# Fitting a nanobody to a Bacteroidota ferredoxin

How does a binder grip a surface made largely of small side chains, prolines and backbone, with acidic residues close by? That is the problem posed by this site on a Bacteroidota ferredoxin, where loops flank a short stretch of helix. The binder is a nanobody.

Target sequence: MLYLHRKGKLSIDIKEDMAIKITDECINCGACEPECPNNAIYDAGSAWRFSDGTNLRGIIDFGATQVDAEAVQDAVSDEYYYIVSDKCTECKGFHDEPQCAAVCPVDCCVDDEDVRETETELLEKKAWLHQEG

Starting nanobody: QVQLQESGGGLVQAGGSLRLSCAASGNLDGILLEGWYRQAPGKERELVAGIVRGIITVYADSVKGRFTISRDNAKNTVYLQMNSLKPEDTAVYYCAVTRHSPDSSYEKEKYWGQGTQVTVSS

Computed backbone of the complex, before any changes:
């Protein structure tokens, strides 16, 4: 249902979430890492795996290709803690709001406008990461 | 509703040491960061050292190995021990506390002390 915004243009309420990213305001404290239910957050320069903190094992389907869930992937950032968006569900199914943002003392855990996902897609990603069902 | 009182600044020769203190009072629930920032003339204020959630210590690269942050829980006081001081450490040092807003963990409130001057002569 549409609610018209009074700024002279039609505003449509679209329930679309964005993955979380860490900005260069990060102080590398690591407070966010243990709060992630999917182990999507890594220290600067650390390699990552789909299998870390998930139930993904062996060869898994990923889009139109296959990947080894236990294969080492290159760090996304060498300077700051980083979030692997393919492992980020914005805490859907675990918490009402992203816990990394709640604990960040400098507010560097923000929406990533380049990664848009619906709540249904985030819950499907959660089920995939943890092999539910 | 957090008051911060700094002390311990002053003039010191290069290679010397100073210890800054920051006594905190008021509502100290929900603290995320207890930190020391500094601001040199013409520069932006930068975090020098911090204690995150009472446990994790962080340091700017420029001070690692020379500065140590600590706290005395009984006195609600945070200390910055500054050793091997250099002229480039000259700045106004500010104590700061960041805490959760009482209404939302996603809203944070930051409180600042008045600042204390540290001057390191060559």
């Amino acid at each position: 249902m549409l609610y018209l915004h009074r700024k002279g243009k039609l505003s449509i309420d679209i329930k679309e979430d964005m993955a979380i990213k860490i900005t260069d305001e990060c102080i590398n404290c690591g407070a966010c890492e243990p709060e992630c239910p999917n182990n999507a957050i890594y220290d600067a320069g650390s390699a990552w795996r789909f299998s870390d903190g998930t139930n993904l094992r062996g060869i898994i389907d990923f889009g139109a290709t296959q990947v080894d869930a236990e294969a080492v992937q290159d760090a996304v950032s060498d300077e700051y803690y980083y979030i692997v968006s393919d492992k980020c569900t914005e805490c859907k199914g675990f918490h009402d709001e992203p816990q990394c943002a709640a604990v960040c003392p400098v507010d560097c855990c923000v929406d990533d406008e380049d990664v848009r996902e619906t709540e249904t897609e985030l819950l499907e990603k959660k089920a995939w990461l943890h092999q539910e069902g | 509703q957090v008051q911060l009182q700094e002390s311990g600044g002053g003039l010191v020769q290069a290679g010397g040491s100073l210890r800054l203190s920051c006594a905190a009072s008021g509502n100290l629930d929900g603290i995320l960061l207890e930190g020391w920032y500094r601001q040199a003339p013409g520069k932006e204020r930068e975090l020098v050292a911090g204690i995150v959630r009472g446990i994790i210590t962080v340091y700017a690269d420029s001070v690692k190995g020379r500065f140590t942050i600590s706290r005395d829980n009984a006195k609600n006081t945070v200390y910055l021990q500054m050793n091997s001081l250099k002229p480039e450490d000259t700045a106004v040092y500010y104590c700061a506390v960041t805490r959760h807003s009482p209404d939302s963990s996603y809203e944070k409130e930051k409180y600042w002390g008045q600042g204390t001057q540290v001057t390191v002569s060559s």

All structures and binding outcomes here come from computational prediction, not measurement. Numbering runs sequentially along each chain, without an antibody scheme. Each variant is built on and compared with the running best, initially the starting nanobody.

## V52T + I56V

In the binder's CDR2, Val52 rests against target Cys29 and Pro105, and Ile56 against Cys29 and Ala31. How would you describe the impact of V52T + I56V on binding?

Prediction: Negative, most likely.

Thr52 keeps only Cys29, which Val56 just grazes. A hydroxyl may suit this nonpolar patch poorly, but the two edits cannot be separated.

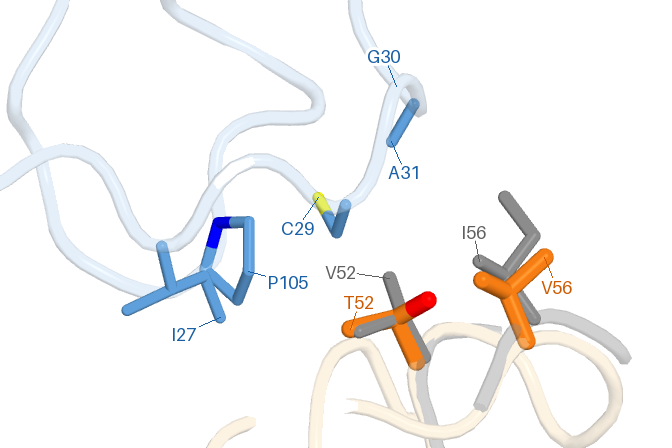
V52T + I56V near target Cys29, Ala31 and Pro105, with old side chains gray, new ones orange and target residues blue. In every panel, a dashed line is a polar contact in that particular model; the discussion ignores those that don't recur across predictions.

## R53G

Binder Arg53, in CDR2, forms a salt bridge with target Glu35. How does R53G look for binding?

Prediction: Unremarkable, with binding about unchanged.

Gly53 makes no lasting contact, so the bridge seems dispensable. The running best keeps arginine.

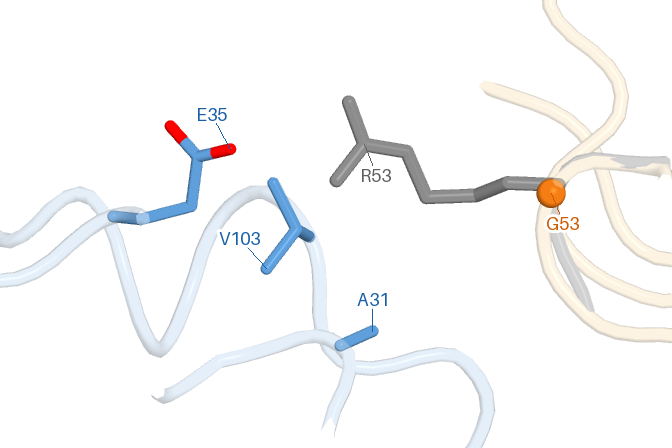
R53G with target Ala31, Glu35 and Val103.

## I56M + Y106W

Binder Ile56 touches target Cys29 and Ala31. Binder Tyr106, in CDR3, lies against Glu97, Ala101 and Ala102 and hydrogen-bonds to the backbone of Glu97 and Pro98. What is the call on I56M + Y106W: keep, cut or indifferent?

Prediction: Cut; binding worsens.

Met56 reaches only Cys29, Trp106 keeps only its packing with Glu97 and Ala102, and binder Val52 loses Pro105. The larger ring may fit awkwardly, though either edit could be responsible.

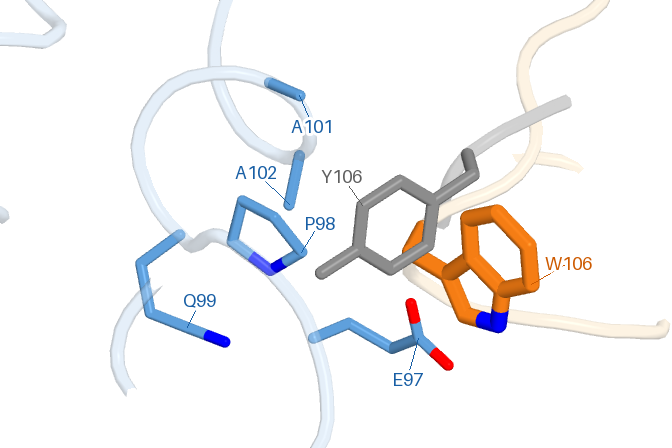
Y106W with target Glu97, Pro98, Ala101 and Ala102.

## Y106R

Binder Tyr106 offers both a ring for packing and hydrogen bonds to the target backbone. Does Y106R make the nanobody bind better?

Prediction: No, binding stays about the same.

Arg106 lies against target Ala101 and forms a salt bridge with Asp111, perhaps offsetting the lost contacts. Tyrosine stays.

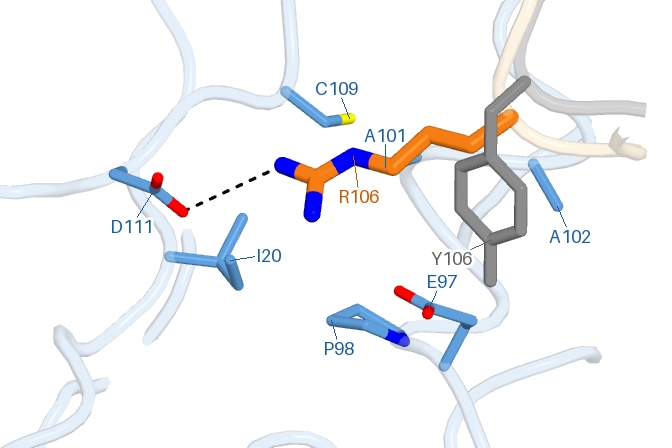
Y106R with target Glu97, Ala101, Ala102 and Asp111.

## I55V + H100W

Binder Ile55, in CDR2, has no lasting target contact, and His100, in CDR3, only brushes target Ala102. Does I55V + H100W damage binding?

Prediction: It doesn't; binding improves.

Trp100 hydrogen-bonds to the Ala102 backbone and leans on Val103. Val55 stays clear of the target, and binder Ile56 loses Ala31. Tryptophan's broad ring and NH donor plausibly suit the helix, though the gain belongs to the pair. This becomes the running best.

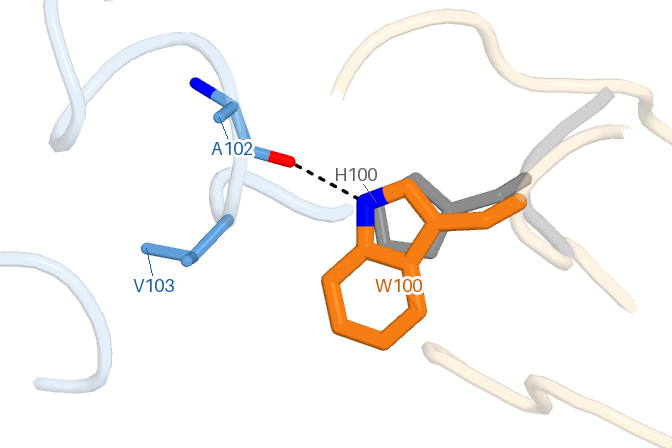
H100W with target Ala102 and Val103.

## R53D + S105N

Binder Arg53 pairs with target Glu35, while Ser105, in CDR3, skims Ala102. How would you describe the impact of R53D + S105N?

Prediction: Strongly negative, most likely.

Neither new residue holds a contact, and the binder shifts. Its Leu32 and Trp100 both lose Val103, and Trp100 trades its hydrogen bond to Ala102 for simple packing. Since glycine was tolerated at 53, repulsion between Asp53 and Glu35 is a likelier cause than the missing bridge, but Asn105 may contribute.

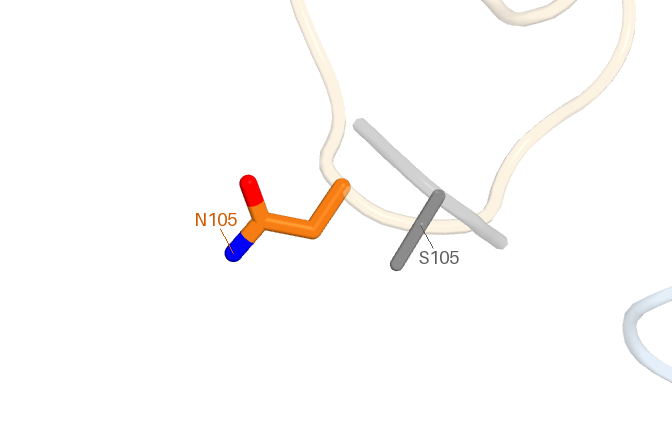
S105N, with the old binder laid onto the new pose and no target residue near enough to draw.

## L32I + R53G

Binder Leu32, in CDR1, sits against target Val103 and Pro105, and Arg53 bridges to Glu35. How does L32I + R53G look for binding?

Prediction: Very poor; binding deteriorates sharply.

The model finds no reliable placement for the binder. R53G alone was neutral in the starting design, so suspicion falls on Ile32, which branches closer to the backbone than leucine does.

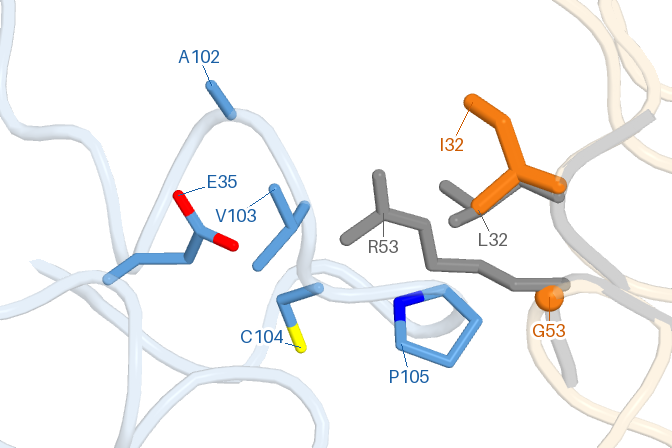
L32I + R53G laid onto the earlier pose, with target Glu35, Val103 and Pro105.

## V58L + Y106D

Binder Val58, in CDR2, touches target Cys29. In the running best, Tyr106 lies along Glu97, Ala101 and Ala102. Keep, cut or indifferent on V58L + Y106D?

Prediction: Cut; binding is far worse.

No dependable complex emerges. Aspartate would put a short, negative side chain near Glu97, and leucine might crowd Cys29. Either could explain the loss.

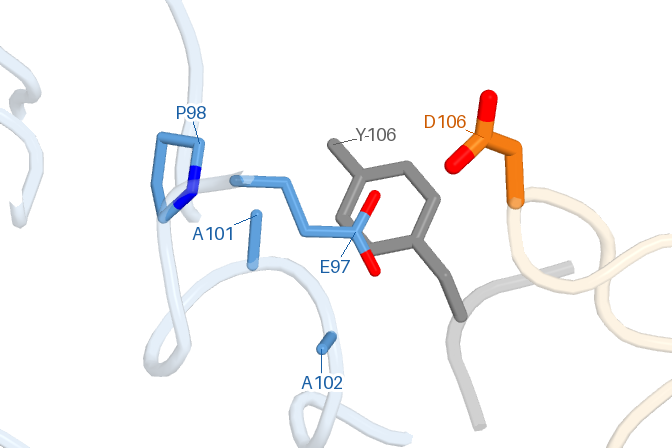
Y106D with target Glu97, Pro98, Ala101 and Ala102.

## T98V

Binder Thr98, in CDR3, makes glancing contact with target Pro105. Does T98V make the nanobody bind better?

Prediction: No, binding hardly moves.

Valine has nearly the same shape and makes the same faint contact, suggesting that the hydroxyl matters little. The edit is not carried into the next variant.

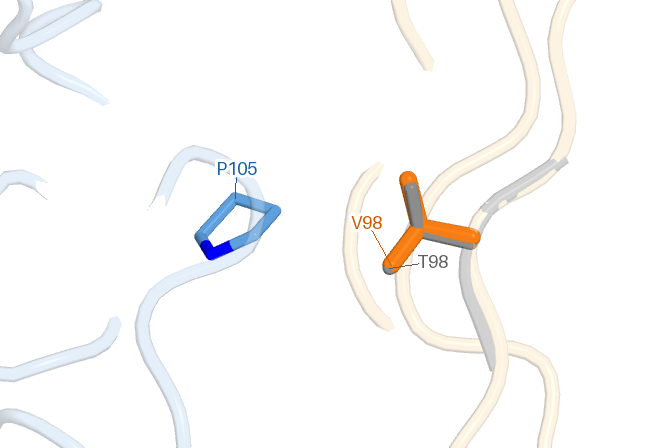
T98V beside target Pro105.

## L32F + V52I

Binder Leu32 meets target Val103 and Pro105, and Val52 meets Cys29 and Pro105. Does L32F + V52I damage binding?

Prediction: It does; binding suffers badly.

The binder's position becomes uncertain. Both edits add bulk around Pro105, where there may be little room, but neither is tested alone.

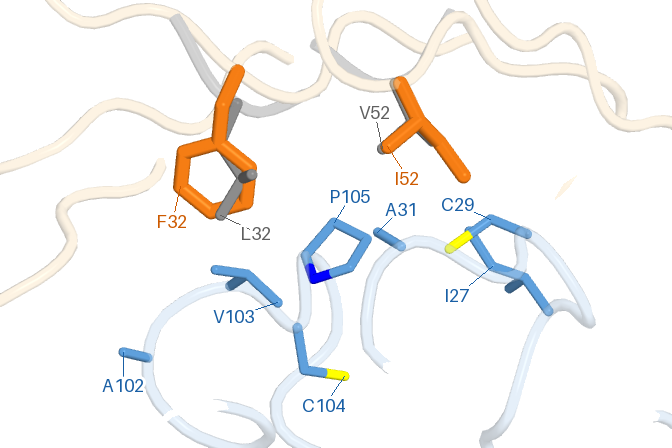
L32F + V52I laid onto the earlier pose, with target Cys29, Val103 and Pro105.

## L32E + Y106S

Binder Leu32 covers target Val103 and Pro105, while Tyr106 covers Glu97, Ala101 and Ala102. How would you describe the impact of L32E + Y106S?

Prediction: Severely negative, most likely.

The model cannot settle on a bound arrangement. Glutamate would bring charge to a nonpolar spot, and serine is probably too short to replace the ring. The blame may be shared.

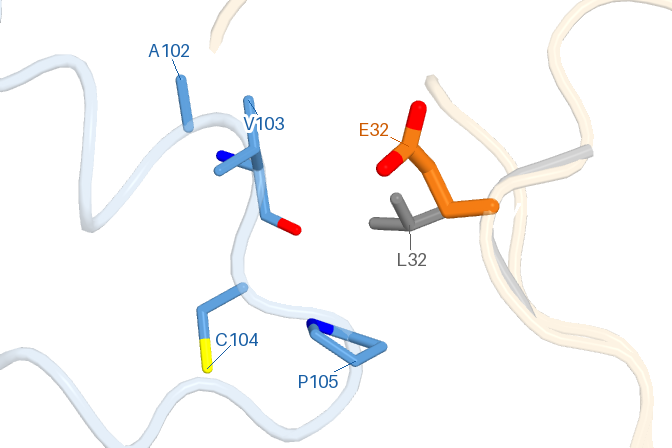
L32E laid onto the earlier pose, with target Val103 and Pro105.

## L33Q + K108L

Binder Leu33, in CDR1, rests on target Pro105. Binder Lys108, in CDR3, touches Ala102, hydrogen-bonds to the Ala101 backbone and forms a salt bridge with Asp107. How does L33Q + K108L look?

Prediction: Very poor; binding falls steeply.

No trustworthy pose results. Each edit is a plausible mismatch: glutamine puts a polar group against proline, and leucine can form neither of lysine's polar bonds.

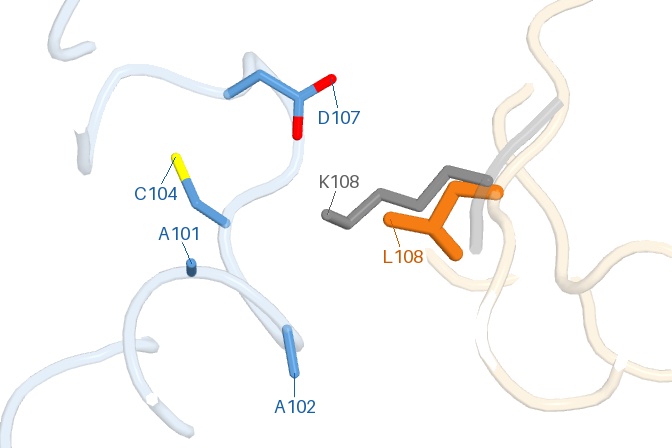
K108L laid onto the earlier pose, with target Ala101, Ala102 and Asp107.

## T98V + S101K

In the binder's CDR3, Thr98 grazes target Pro105 and Ser101 has no lasting contact. Keep, cut or indifferent on T98V + S101K?

Prediction: Keep; binding improves.

Val98 still only grazes Pro105, and Lys101 finds no stable partner, so the contacts do not explain the gain. T98V alone was neutral, which points to S101K or the combination, perhaps through long-range attraction to this acidic target. Both edits enter the running best.

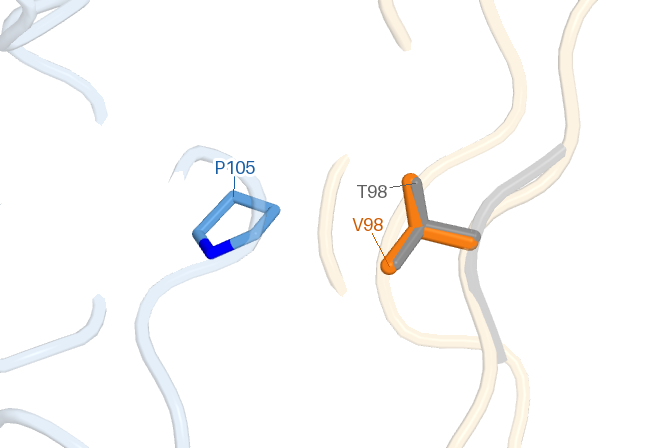
T98V beside target Pro105.

## Y106M

Binder Tyr106 lies against target Glu97, Ala101 and Ala102. Does Y106M make the nanobody bind better?

Prediction: No, binding is about level.

Met106 touches the same residues. As with arginine, a long, flexible side chain seems able to stand in for the ring. Tyrosine is retained.

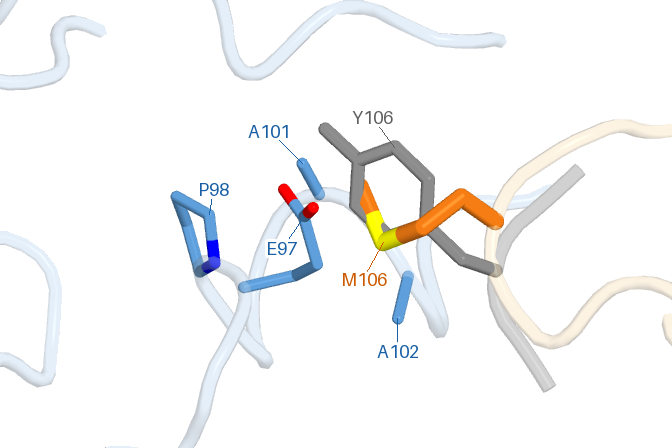
Y106M with target Glu97, Ala101 and Ala102.

## R53Y + K108R

Binder Arg53 now only brushes target Glu35 and Val103, while Lys108 bonds to the Ala101 backbone and to Asp107. Does R53Y + K108R damage binding?

Prediction: It does; binding suffers greatly.

Tyr53 meets Ala31 and hydrogen-bonds to the Val103 backbone. Arg108 keeps both of lysine's bonds and adds backbone bonds to Ala102 and Cys104. Elsewhere on the binder, however, Leu32 loses Val103, Leu33 loses Pro105 and Trp100 loses its bond to Ala102. One or both larger side chains may gain their contacts by displacing more valuable ones.

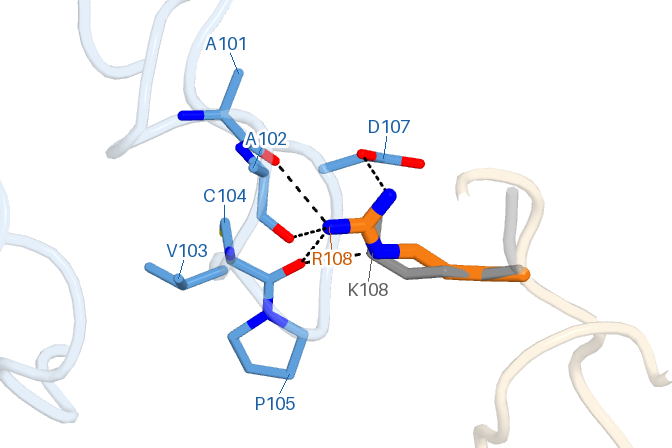
K108R, with the old binder laid onto the new pose, near target Ala101, Ala102, Cys104 and Asp107.

## L33T

Binder Leu33 sits against target Pro105. How would you describe the impact of L33T?

Prediction: Strongly negative, most likely.

This single edit leaves the model unable to place the binder with confidence. Shorter and more polar, threonine probably covers the proline ring poorly, which would also fit the result with glutamine.

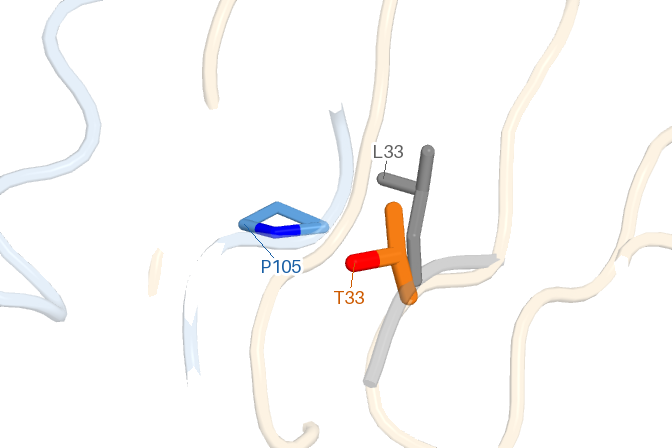
L33T laid onto the earlier pose, beside target Pro105.

## I56P

Binder Ile56 touches only target Cys29 in the running best. How does I56P look for binding?

Prediction: Promising: binding improves.

Pro56 has no lasting contact, and binder Val52 loses Pro105, but neighboring Val55 now settles against Cys29 and Ala31. Proline restricts the backbone and may shape CDR2 so that Val55 faces the target. The edit is kept.

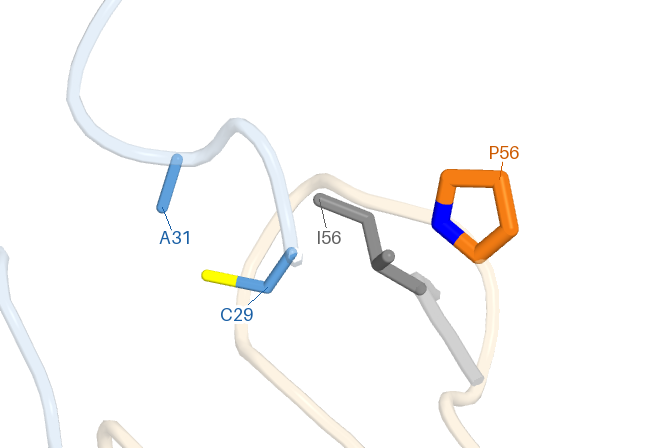
I56P with target Cys29 and Ala31.

## The best design

The best design overall carries I55V + I56P + T98V + H100W + S101K. It is predicted to bind far better than the starting nanobody, with a confidently modelled interface.

Final nanobody: QVQLQESGGGLVQAGGSLRLSCAASGNLDGILLEGWYRQAPGKERELVAGIVRGVPTVYADSVKGRFTISRDNAKNTVYLQMNSLKPEDTAVYYCAVVRWKPDSSYEKEKYWGQGTQVTVSS

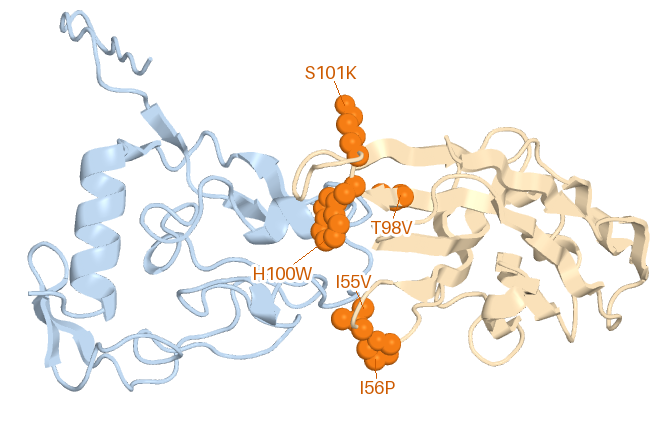
The final complex, with the target pale blue, the binder pale orange and side chains that differ from the start as orange spheres.

## What this target wants from a binder

The predictions favor leucine at binder positions 32 and 33, covering target Val103 and Pro105. Every variant that changes either fares far worse, although only L33T is tested alone. On the neighboring target loop, binder Val52, Val55 and Val58 gather around Cys29, with Val55 also reaching Ala31 and framework Leu47 meeting Ile27. Compact nonpolar side chains appear to suit this patch, supported by proline at 56.

Along the target's helix, the predictions favor backbone hydrogen bonds from the binder's CDR3: Trp100 to Ala102, and Lys108 to Ala101 alongside its salt bridge with Asp107. Position 106 accepts tyrosine, methionine or arginine, all long enough to reach the helix. Lysine at 101, paired with valine at 98, is favored without a lasting contact, while the salt bridge from position 53 appears optional.

The predictions argue against polar replacements at 33 and, less certainly because the edits came in pairs, against acidic residues at 32, 53 or 106, short side chains at 106, extra bulk around Pro105 and replacing Lys108. Above all, avoid gaining new contacts at the expense of those the binder's leucines make with target Val103 and Pro105.